# Nanobody design against a Rhizobium phage ABA sandwich domain-containing protein

Target sequence: MGVHDTIKALLSTKQGSRDLDLEVAAIFGWSTAKVETPDKASGFLVYKTVWIDPKTSQPGFVPHYTTDLQAGYDLSAELSPQGAVAVVIESDASRATFEGEDPIYHPDPAVALCIACLTYASRHA

Starting nanobody, numbered sequentially like the target: DVQLQESGGGLVQAGGSLRLSCAASGSISSLSAMGWWRQAPGKEREFVARIGKYGFTFLADSVKGRFTISIDSAENTLALQMNRLKPEDTAVYYCFAIREYMYWGQGTQVTVSS

A model of the two together, with the target as the first chain:
């Protein structure tokens, strides 16, 4: 899935989801890998698929980007540490705006911010 | 399997530069990510830098502004440019790659003298 496919998926949904969190995560550097883990019942080593945090290269928990506004904000601060980011929640729609960029509209503010982050990253990659 | 071979380590004076390379078997485009970690004697291993499939780079705070990670697609290699080296950067540097597993190189020694 490319950046544009993920933006299309976010634009076409009414609200975020765990599947969408994982799509966003993959774009921003999270990877899956199989790691050896002792099976508690047998003691034998088994492979488990885990998500690897790009900032530590260790297993981690993918943030709830598309449903937790704070997770999206943290992502935006990593992408534009010197710039302002605004999220406006209105009765008809929400919008997210990086300084110097056009606003991104979506009914769900967490989704709007995710789309804004993806758009910003693709322009400054 | 992905086989990784580091090169470019050595001894350098503080303030100097080194460029590490990591050659990968198979195409780098098939990998989810590549990067570097390091381990100094008697210390825990430490993340250094990573580049993902879509070109986003991540650097540890301790090396931001001094180290640069890049991929040379033509040479099928990962590079780590290390500038303004400090004695604290002394470590064995390991290349890693992610596909279906995490794969590791054998390491290359970097020594920064005062």
């Amino acid at each position: 899935m490319g950046v544009h496919d993920t933006i299309k998926a976010l634009l076409s949904t009414k609200q975020g989801s765990r599947d969408l969190d994982l799509e966003v995560a993959a774009i921003f550097g999270w990877s899956t890998a199989k790691v050896e883990t002792p099976d508690k019942a047998s003691g034998f080593l088994v492979y488990k698929t885990v998500w690897i945090d790009p900032k530590t290269s260790q297993p981690g928990f993918v943030p709830h980007y598309t449903t937790d506004l704070q997770a999206g904000y943290d992502l935006s601060a990593e992408l534009s540490p010197q710039g302002a980011v605004a999220v406006v929640i209105e009765s008809d729609a929400s919008r997210a705006t990086f300084e110097g960029e056009d606003p991104i509209y979506h009914p769900d503010p967490a989704v709007a911010l995710c789309i804004a982050c993806l758009t910003y990253a693709s322009r400054h990659a | 399997d992905v086989q990784l071979q580091e090169s470019g380590g050595g001894l350098v004076q503080a303030g100097g530069s080194l460029r590490l390379s990591c050659a990968a078997s198979g195409s780098i485009s098939s990998l989810s990510a590549m990067g570097w970690w390091r381990q100094a004697p008697g210390k825990e291993r430490e993340f250094v830098a990573r580049i993902g499939k879509y070109g986003f780079t991540f650097l540890a705070d301790s090396v931001k502004g001094r180290f640069t990670i890049s991929i040379d697609s033509a040479e099928n290699t990962l590079a780590l440019q290390m500038n303004r080296l400090k004695p604290e950067d002394t470590a064995v540097y390991y290349c890693f790659a992610i596909r279906e597993y995490m794969y590791w190189g054998q390491g290359t020694q970097v020594t920064v003298s005062s």

All structures and effects described here are computed predictions, not measurements, and real binding may differ.

## Hydrophobic contacts of CDR2 and CDR3

The first mutant combines the nanobody swaps Phe58Ala and Ile98Val, and the result is a large predicted loss against the parent, meaning the best design so far. In the parent, Phe58 of CDR2 rests on the target's Phe28, Gly29 and Pro54, while Ile98 of CDR3 meets its Ser31 and Ile52. Both swaps remove hydrophobic surface, which may explain why no reliable complex emerges.

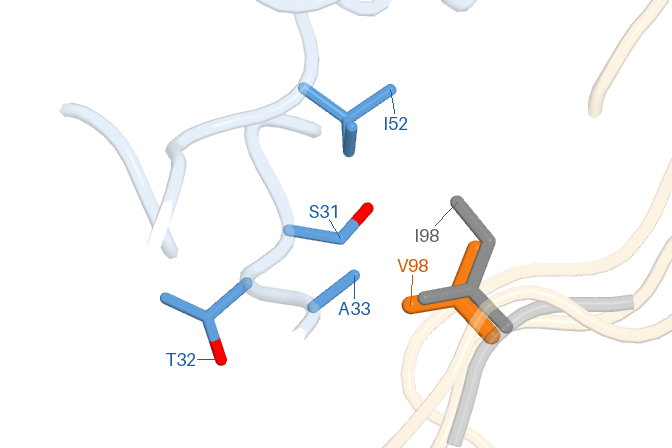
Ile98Val beside target Ser31, Thr32, Ala33 and Ile52, with the old side chain gray, the new one orange and the target blue. Dashes in these pictures mark polar contacts in a single prediction; the description keeps to bonds found in a majority of the models.

With Ile98Leu and Glu100Arg, the nanobody is predicted to bind far more weakly. Leucine moves the branch of the side chain facing target Ile52, and arginine reverses the charge where the nanobody's backbone hydrogen-bonds to that of target Lys34. Repulsion from this lysine is plausible, but the mutant's placement is too uncertain to show it.

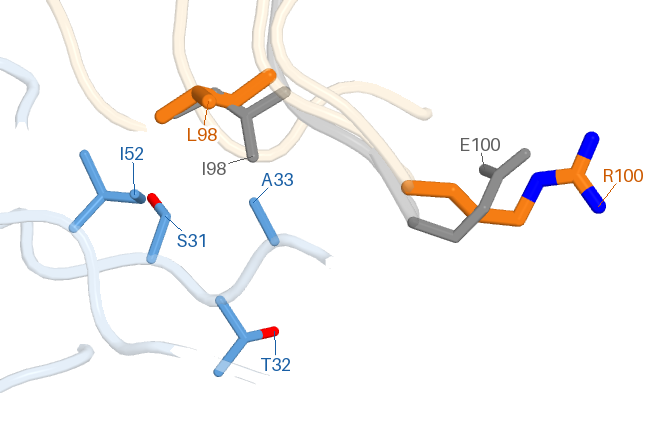
Ile98Leu and Glu100Arg near target Ser31, Thr32, Ala33 and Ile52.

Phe58Trp together with Phe96Leu leaves predicted binding about unchanged. Tryptophan keeps the old ring's contacts and also reaches target Lys55, whereas Leu96 only grazes the target Ser57 that phenylalanine lay against. The nanobody's Arg50 gains a hydrogen bond to the backbone of target Asp53. These changes may offset one another, and the parent is retained.

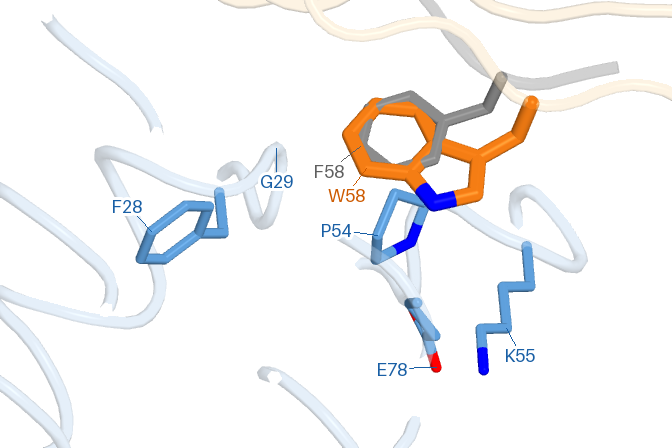
Phe58Trp among target Phe28, Gly29, Pro54, Lys55 and Glu78.

Phe56Asn and Phe96Met bring a large predicted loss, with no dependable binding position. The parent's Phe56 sits on a hydrophobic patch formed by the target's helical residues Ile27, Phe28 and Ala121, which a small polar amide would cover poorly. Because leucine appears tolerable at 96, suspicion falls more on Asn56 than on Met96.

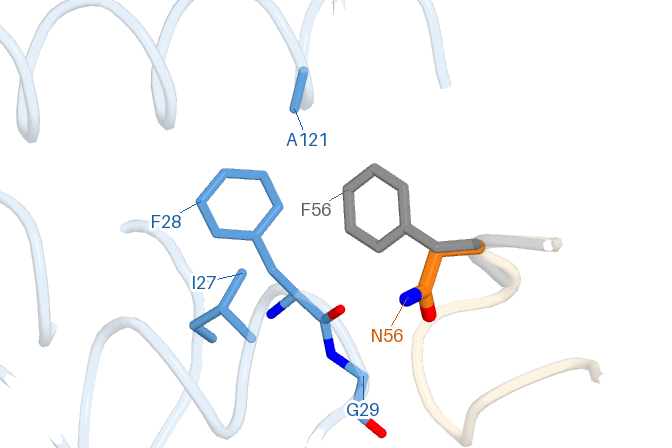
Phe56Asn, overlaid on the parent's pose, with target Ile27, Phe28, Gly29 and Ala121.

A mutant pairing Phe58Trp with Tyr101Arg is predicted to bind much more weakly, and its orientation on the target is unresolved. Trp58 was accommodated earlier, so Arg101 is the likelier cause. The parent's Tyr101 lies against target Lys34 and Tyr47, and arginine would replace that ring with a positive charge beside the lysine.

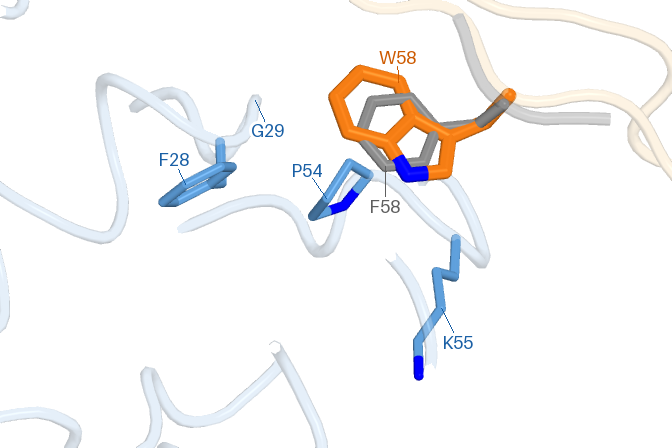
Phe58Trp with target Phe28, Gly29, Pro54 and Lys55.

## Polar contacts of CDR2 and their surroundings

For Arg50Leu with Phe96Arg, the predicted loss is large. Arg50 in the parent hydrogen-bonds to the target's Ser31 and Gly29 backbone and leans on its Pro54. Leucine cannot make those bonds, and Arg96 puts a charge where a ring met target Ser57. Without a credible complex, the two effects cannot be separated.

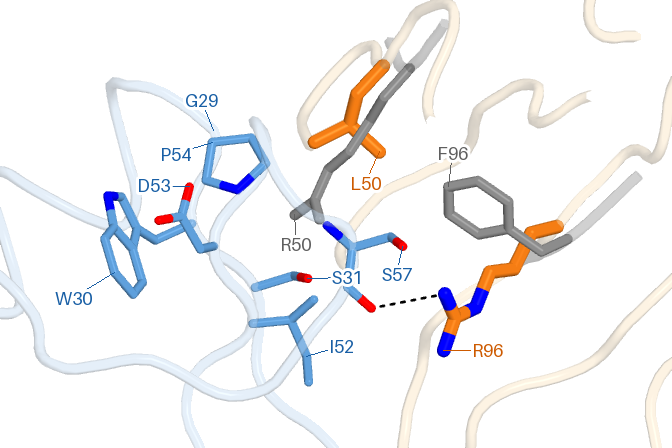
Arg50Leu and Phe96Arg near target Gly29, Ser31, Ile52, Pro54 and Ser57.

Combining Ser32Thr in CDR1 with Tyr54Asp in CDR2 also gives a large predicted loss and no settled pose. The parent's Ser32 only brushes target Ser31, but Tyr54 hydrogen-bonds to the backbone of target Met1 and covers Gly2 and Ile27. Aspartate is probably too short and polar to do both jobs.

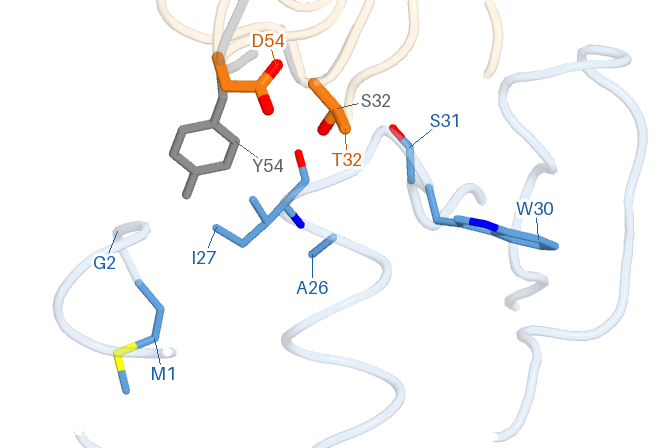
Tyr54Asp and Ser32Thr, overlaid on the parent's pose, with target Met1, Gly2, Ala26, Ile27 and Ser31.

When Ser32Thr accompanies Tyr54Asn, the mutant is again predicted to bind far more weakly, with no trustworthy placement. Asparagine is neutral, so negative charge alone cannot explain both results. Removal of the tyrosine ring is a reasonable explanation, although both mutants also share Thr32.

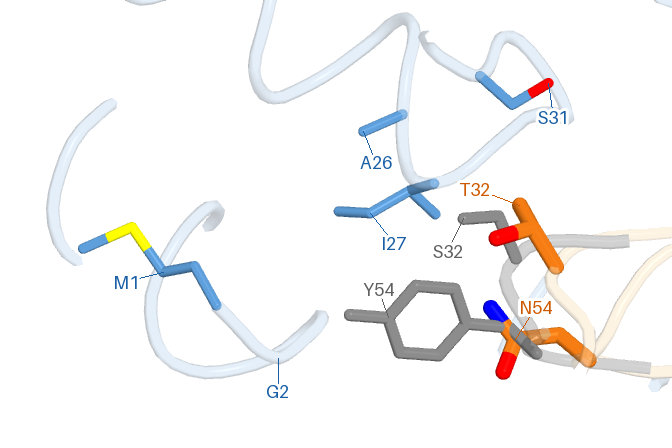
Tyr54Asn and Ser32Thr with target Met1, Gly2, Ala26, Ile27 and Ser31.

Arg50Asn and Phe56Trp yield a predicted gain, and this mutant becomes the parent. Asn50 gives up arginine's bonds to target Gly29 and Ser31, stays against Pro54 and hydrogen-bonds to Ser57 instead. Trp56 still covers target Phe28 and Ala121 and adds a hydrogen bond to the Ile27 backbone, while the nanobody's Phe58 now reaches target Lys55. Either swap, or both, could be responsible.

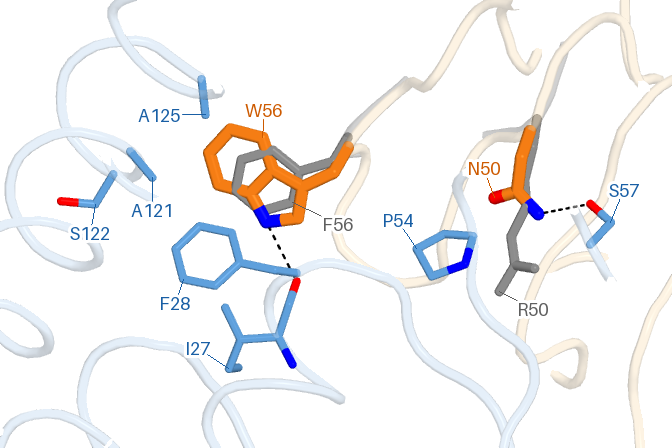
Phe56Trp and Arg50Asn with target Ile27, Phe28, Pro54, Ser57 and Ala121.

From this parent, Asn50Phe plus Tyr101Gln produces a large predicted loss. Phenylalanine cannot keep the hydrogen bond to target Ser57 and is much bulkier beside Pro54, while glutamine removes the ring from target Lys34 and Tyr47. No convincing complex is found, so the share of each remains open.

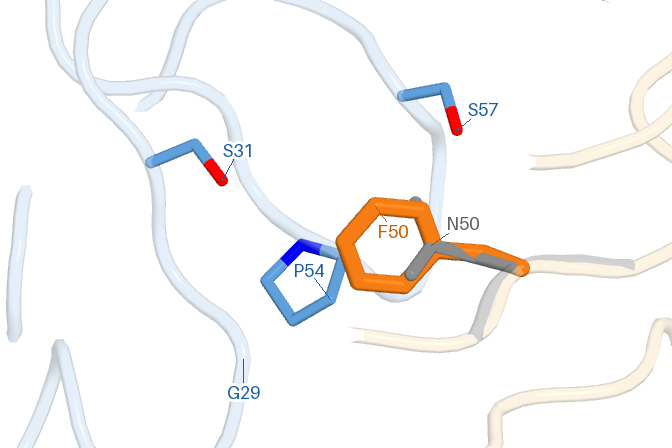
Asn50Phe, overlaid on the parent's pose, with target Gly29, Ser31, Pro54 and Ser57.

The mutant carrying Tyr54Glu and Arg99Gly is predicted to bind more weakly. Glu54 loses the bond to target Met1 and barely reaches Ala26 and Ile27, on which tyrosine rested. Position 99 makes only marginal contact before and after. The nanobody gains a salt bridge from Glu100 to target Lys34 and a hydrogen bond from Ser32 to target Ser31, but its Met102 leaves target Ser57. The new polar contacts apparently do not compensate, consistent with a need for the ring at 54.

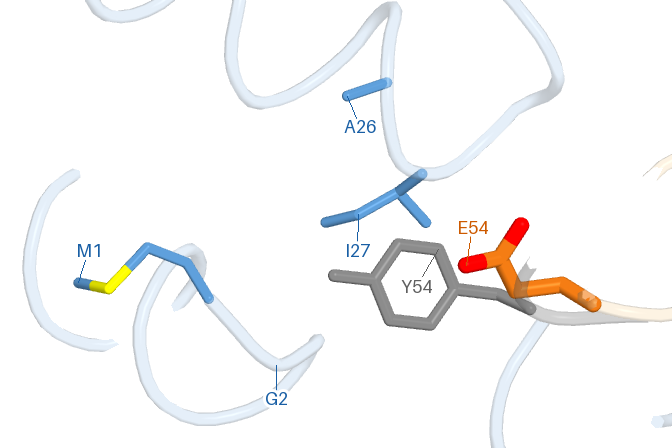
Tyr54Glu with target Met1, Gly2, Ala26 and Ile27.

With Trp56Phe and Phe58Tyr, the nanobody is predicted to bind more tightly, and both swaps are carried forward. The restored Phe56 loses tryptophan's hydrogen bond but lies against target Ile27, Phe28 and Ala121. Tyr58 keeps the contacts with target Pro54 and Lys55 and adds a hydrogen bond to the Phe28 backbone. Its hydroxyl is an attractive explanation, though the swap is not tested alone.

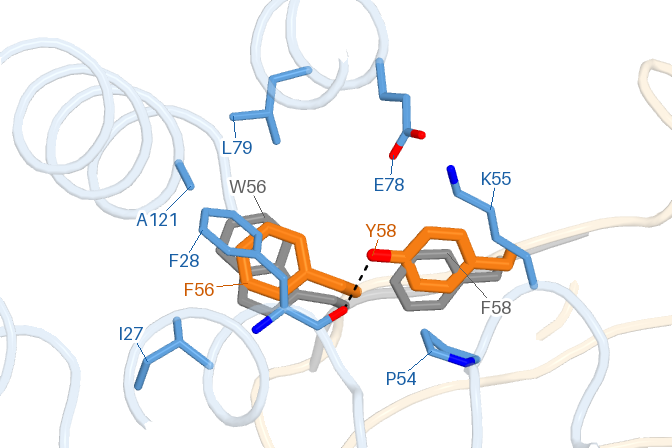
Trp56Phe and Phe58Tyr with target Ile27, Phe28, Pro54, Lys55 and Ala121.

## CDR3 and the target's strands

Ser32Asp with Tyr101Ala amounts to a predicted loss. Like the serine before it, Asp32 sits at the fringe, just touching target Ser31 and Thr32. Ala101 only skims target Ala33 and Lys34, where tyrosine lay firmly on Lys34 and Tyr47. That lost aromatic surface is the likelier cause.

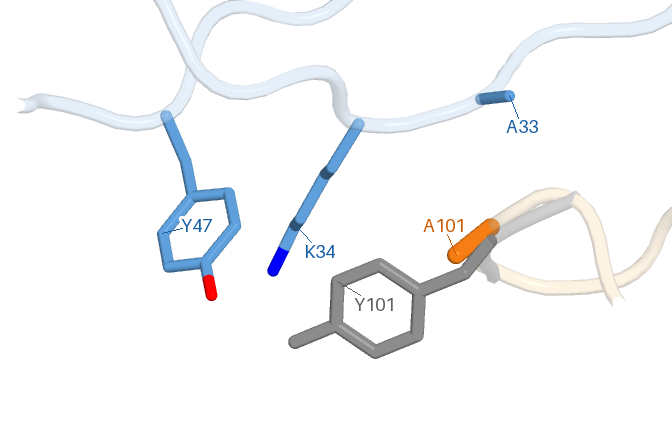
Tyr101Ala with target Ala33, Lys34 and Tyr47.

Ile98Leu and Met102Ile give a mutant that is predicted to bind more weakly. Leu98 retains target Ile52 but loses Ser31. Ile102 gives up methionine's contact with target Ser57 for glancing ones with Ala33, Val35 and Ile52. Both swaps preserve hydrophobicity, which suggests that side-chain shape matters along these strands.

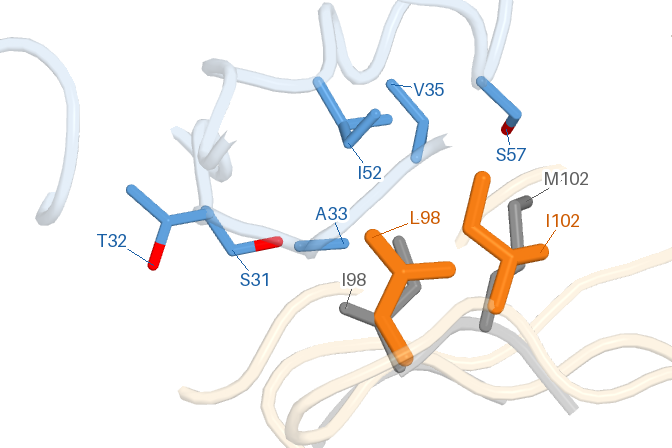
Ile98Leu and Met102Ile with target Ser31, Ala33, Val35, Ile52 and Ser57.

## CDR2 against the target's helices and Pro54 loop

A predicted loss follows from Phe56Met and Tyr58Val. Met56 touches the same target residues as phenylalanine, and Val58 still meets target Pro54 and Lys55, but the hydrogen bond to the Phe28 backbone is gone. The nanobody's Asn50 also loses its bond to target Ser57, while its Tyr54 gains packing on target Met1. Smaller side chains and the missing bonds may together loosen the fit.

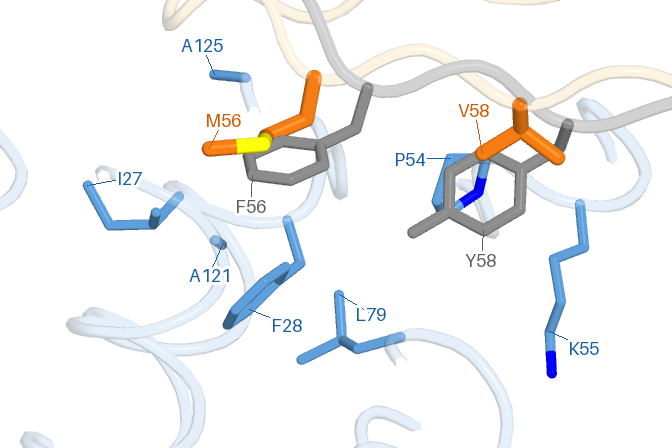
Phe56Met and Tyr58Val with target Ile27, Phe28, Pro54, Lys55 and Ala121.

Phe56Tyr with Tyr58Leu makes no appreciable difference to predicted binding, so the parent stays. Tyr56 keeps target Phe28 but trades Ile27 and Ala121 for Leu79, and Leu58 holds only Pro54. In the nanobody's framework, Trp37 leaves target Gln58, meets Thr56 and hydrogen-bonds to Ser57, while Phe47 loses Thr56 and Ser57. Tyr54 again gains packing on target Met1. This rearrangement may compensate, and the hydrogen bond from position 58 appears dispensable here.

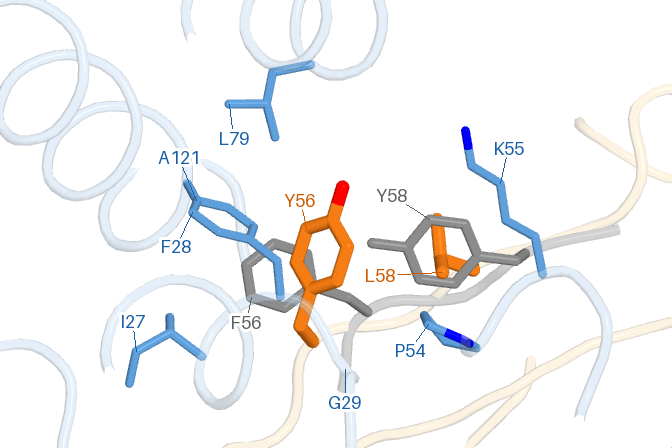
Phe56Tyr and Tyr58Leu with target Ile27, Phe28, Pro54, Lys55, Leu79 and Ala121.

## The interface as a whole

The best design overall differs from the start by Arg50Asn and Phe58Tyr, with position 56 back at phenylalanine. It is predicted to bind far more tightly than the starting nanobody, through a confidently modelled interface.

Its sequence is: DVQLQESGGGLVQAGGSLRLSCAASGSISSLSAMGWWRQAPGKEREFVANIGKYGFTYLADSVKGRFTISIDSAENTLALQMNRLKPEDTAVYYCFAIREYMYWGQGTQVTVSS

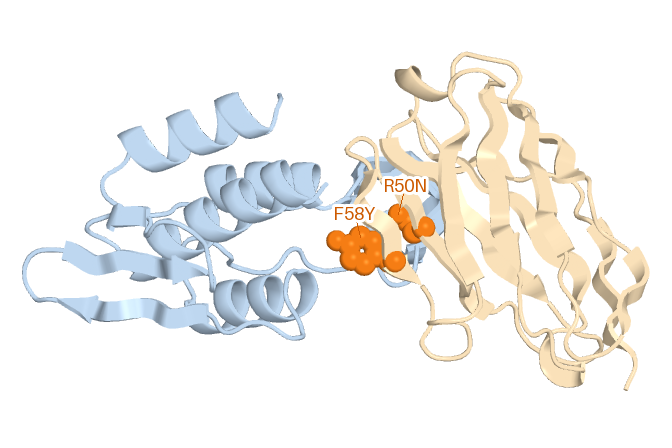
The final complex, with the target pale blue, the nanobody pale orange and the side chains that differ from the start as orange spheres.

Because every mutant carries two swaps, preferences at single positions are inferences. In CDR2, the predictions favor tyrosine at 54, spanning target Met1 to Ile27, and an aromatic ring at 56 on the patch around target Phe28. Position 58 suits a sizeable side chain against target Pro54: tyrosine also bonds to the Phe28 backbone, while tryptophan and leucine appear tolerable in some combinations. At 50, they favor a hydrogen-bonding residue, with asparagine reaching target Ser57.

In CDR3, they favor keeping Ile98 on target Ser31 and Ile52, the backbone bond from Glu100 to target Lys34, Tyr101 on target Lys34 and Tyr47, and Phe96 and Met102 on target Ser57. The nanobody's framework residues Trp37 and Phe47 complete the contact with the target's stretch from Lys55 to Gln58.

The predictions argue against replacing the rings at nanobody positions 54, 56 and 101 with non-aromatic residues, shrinking 58 to alanine or valine, placing a hydrophobic residue at 50, reshaping 98, and introducing arginine at 96, 100 or 101.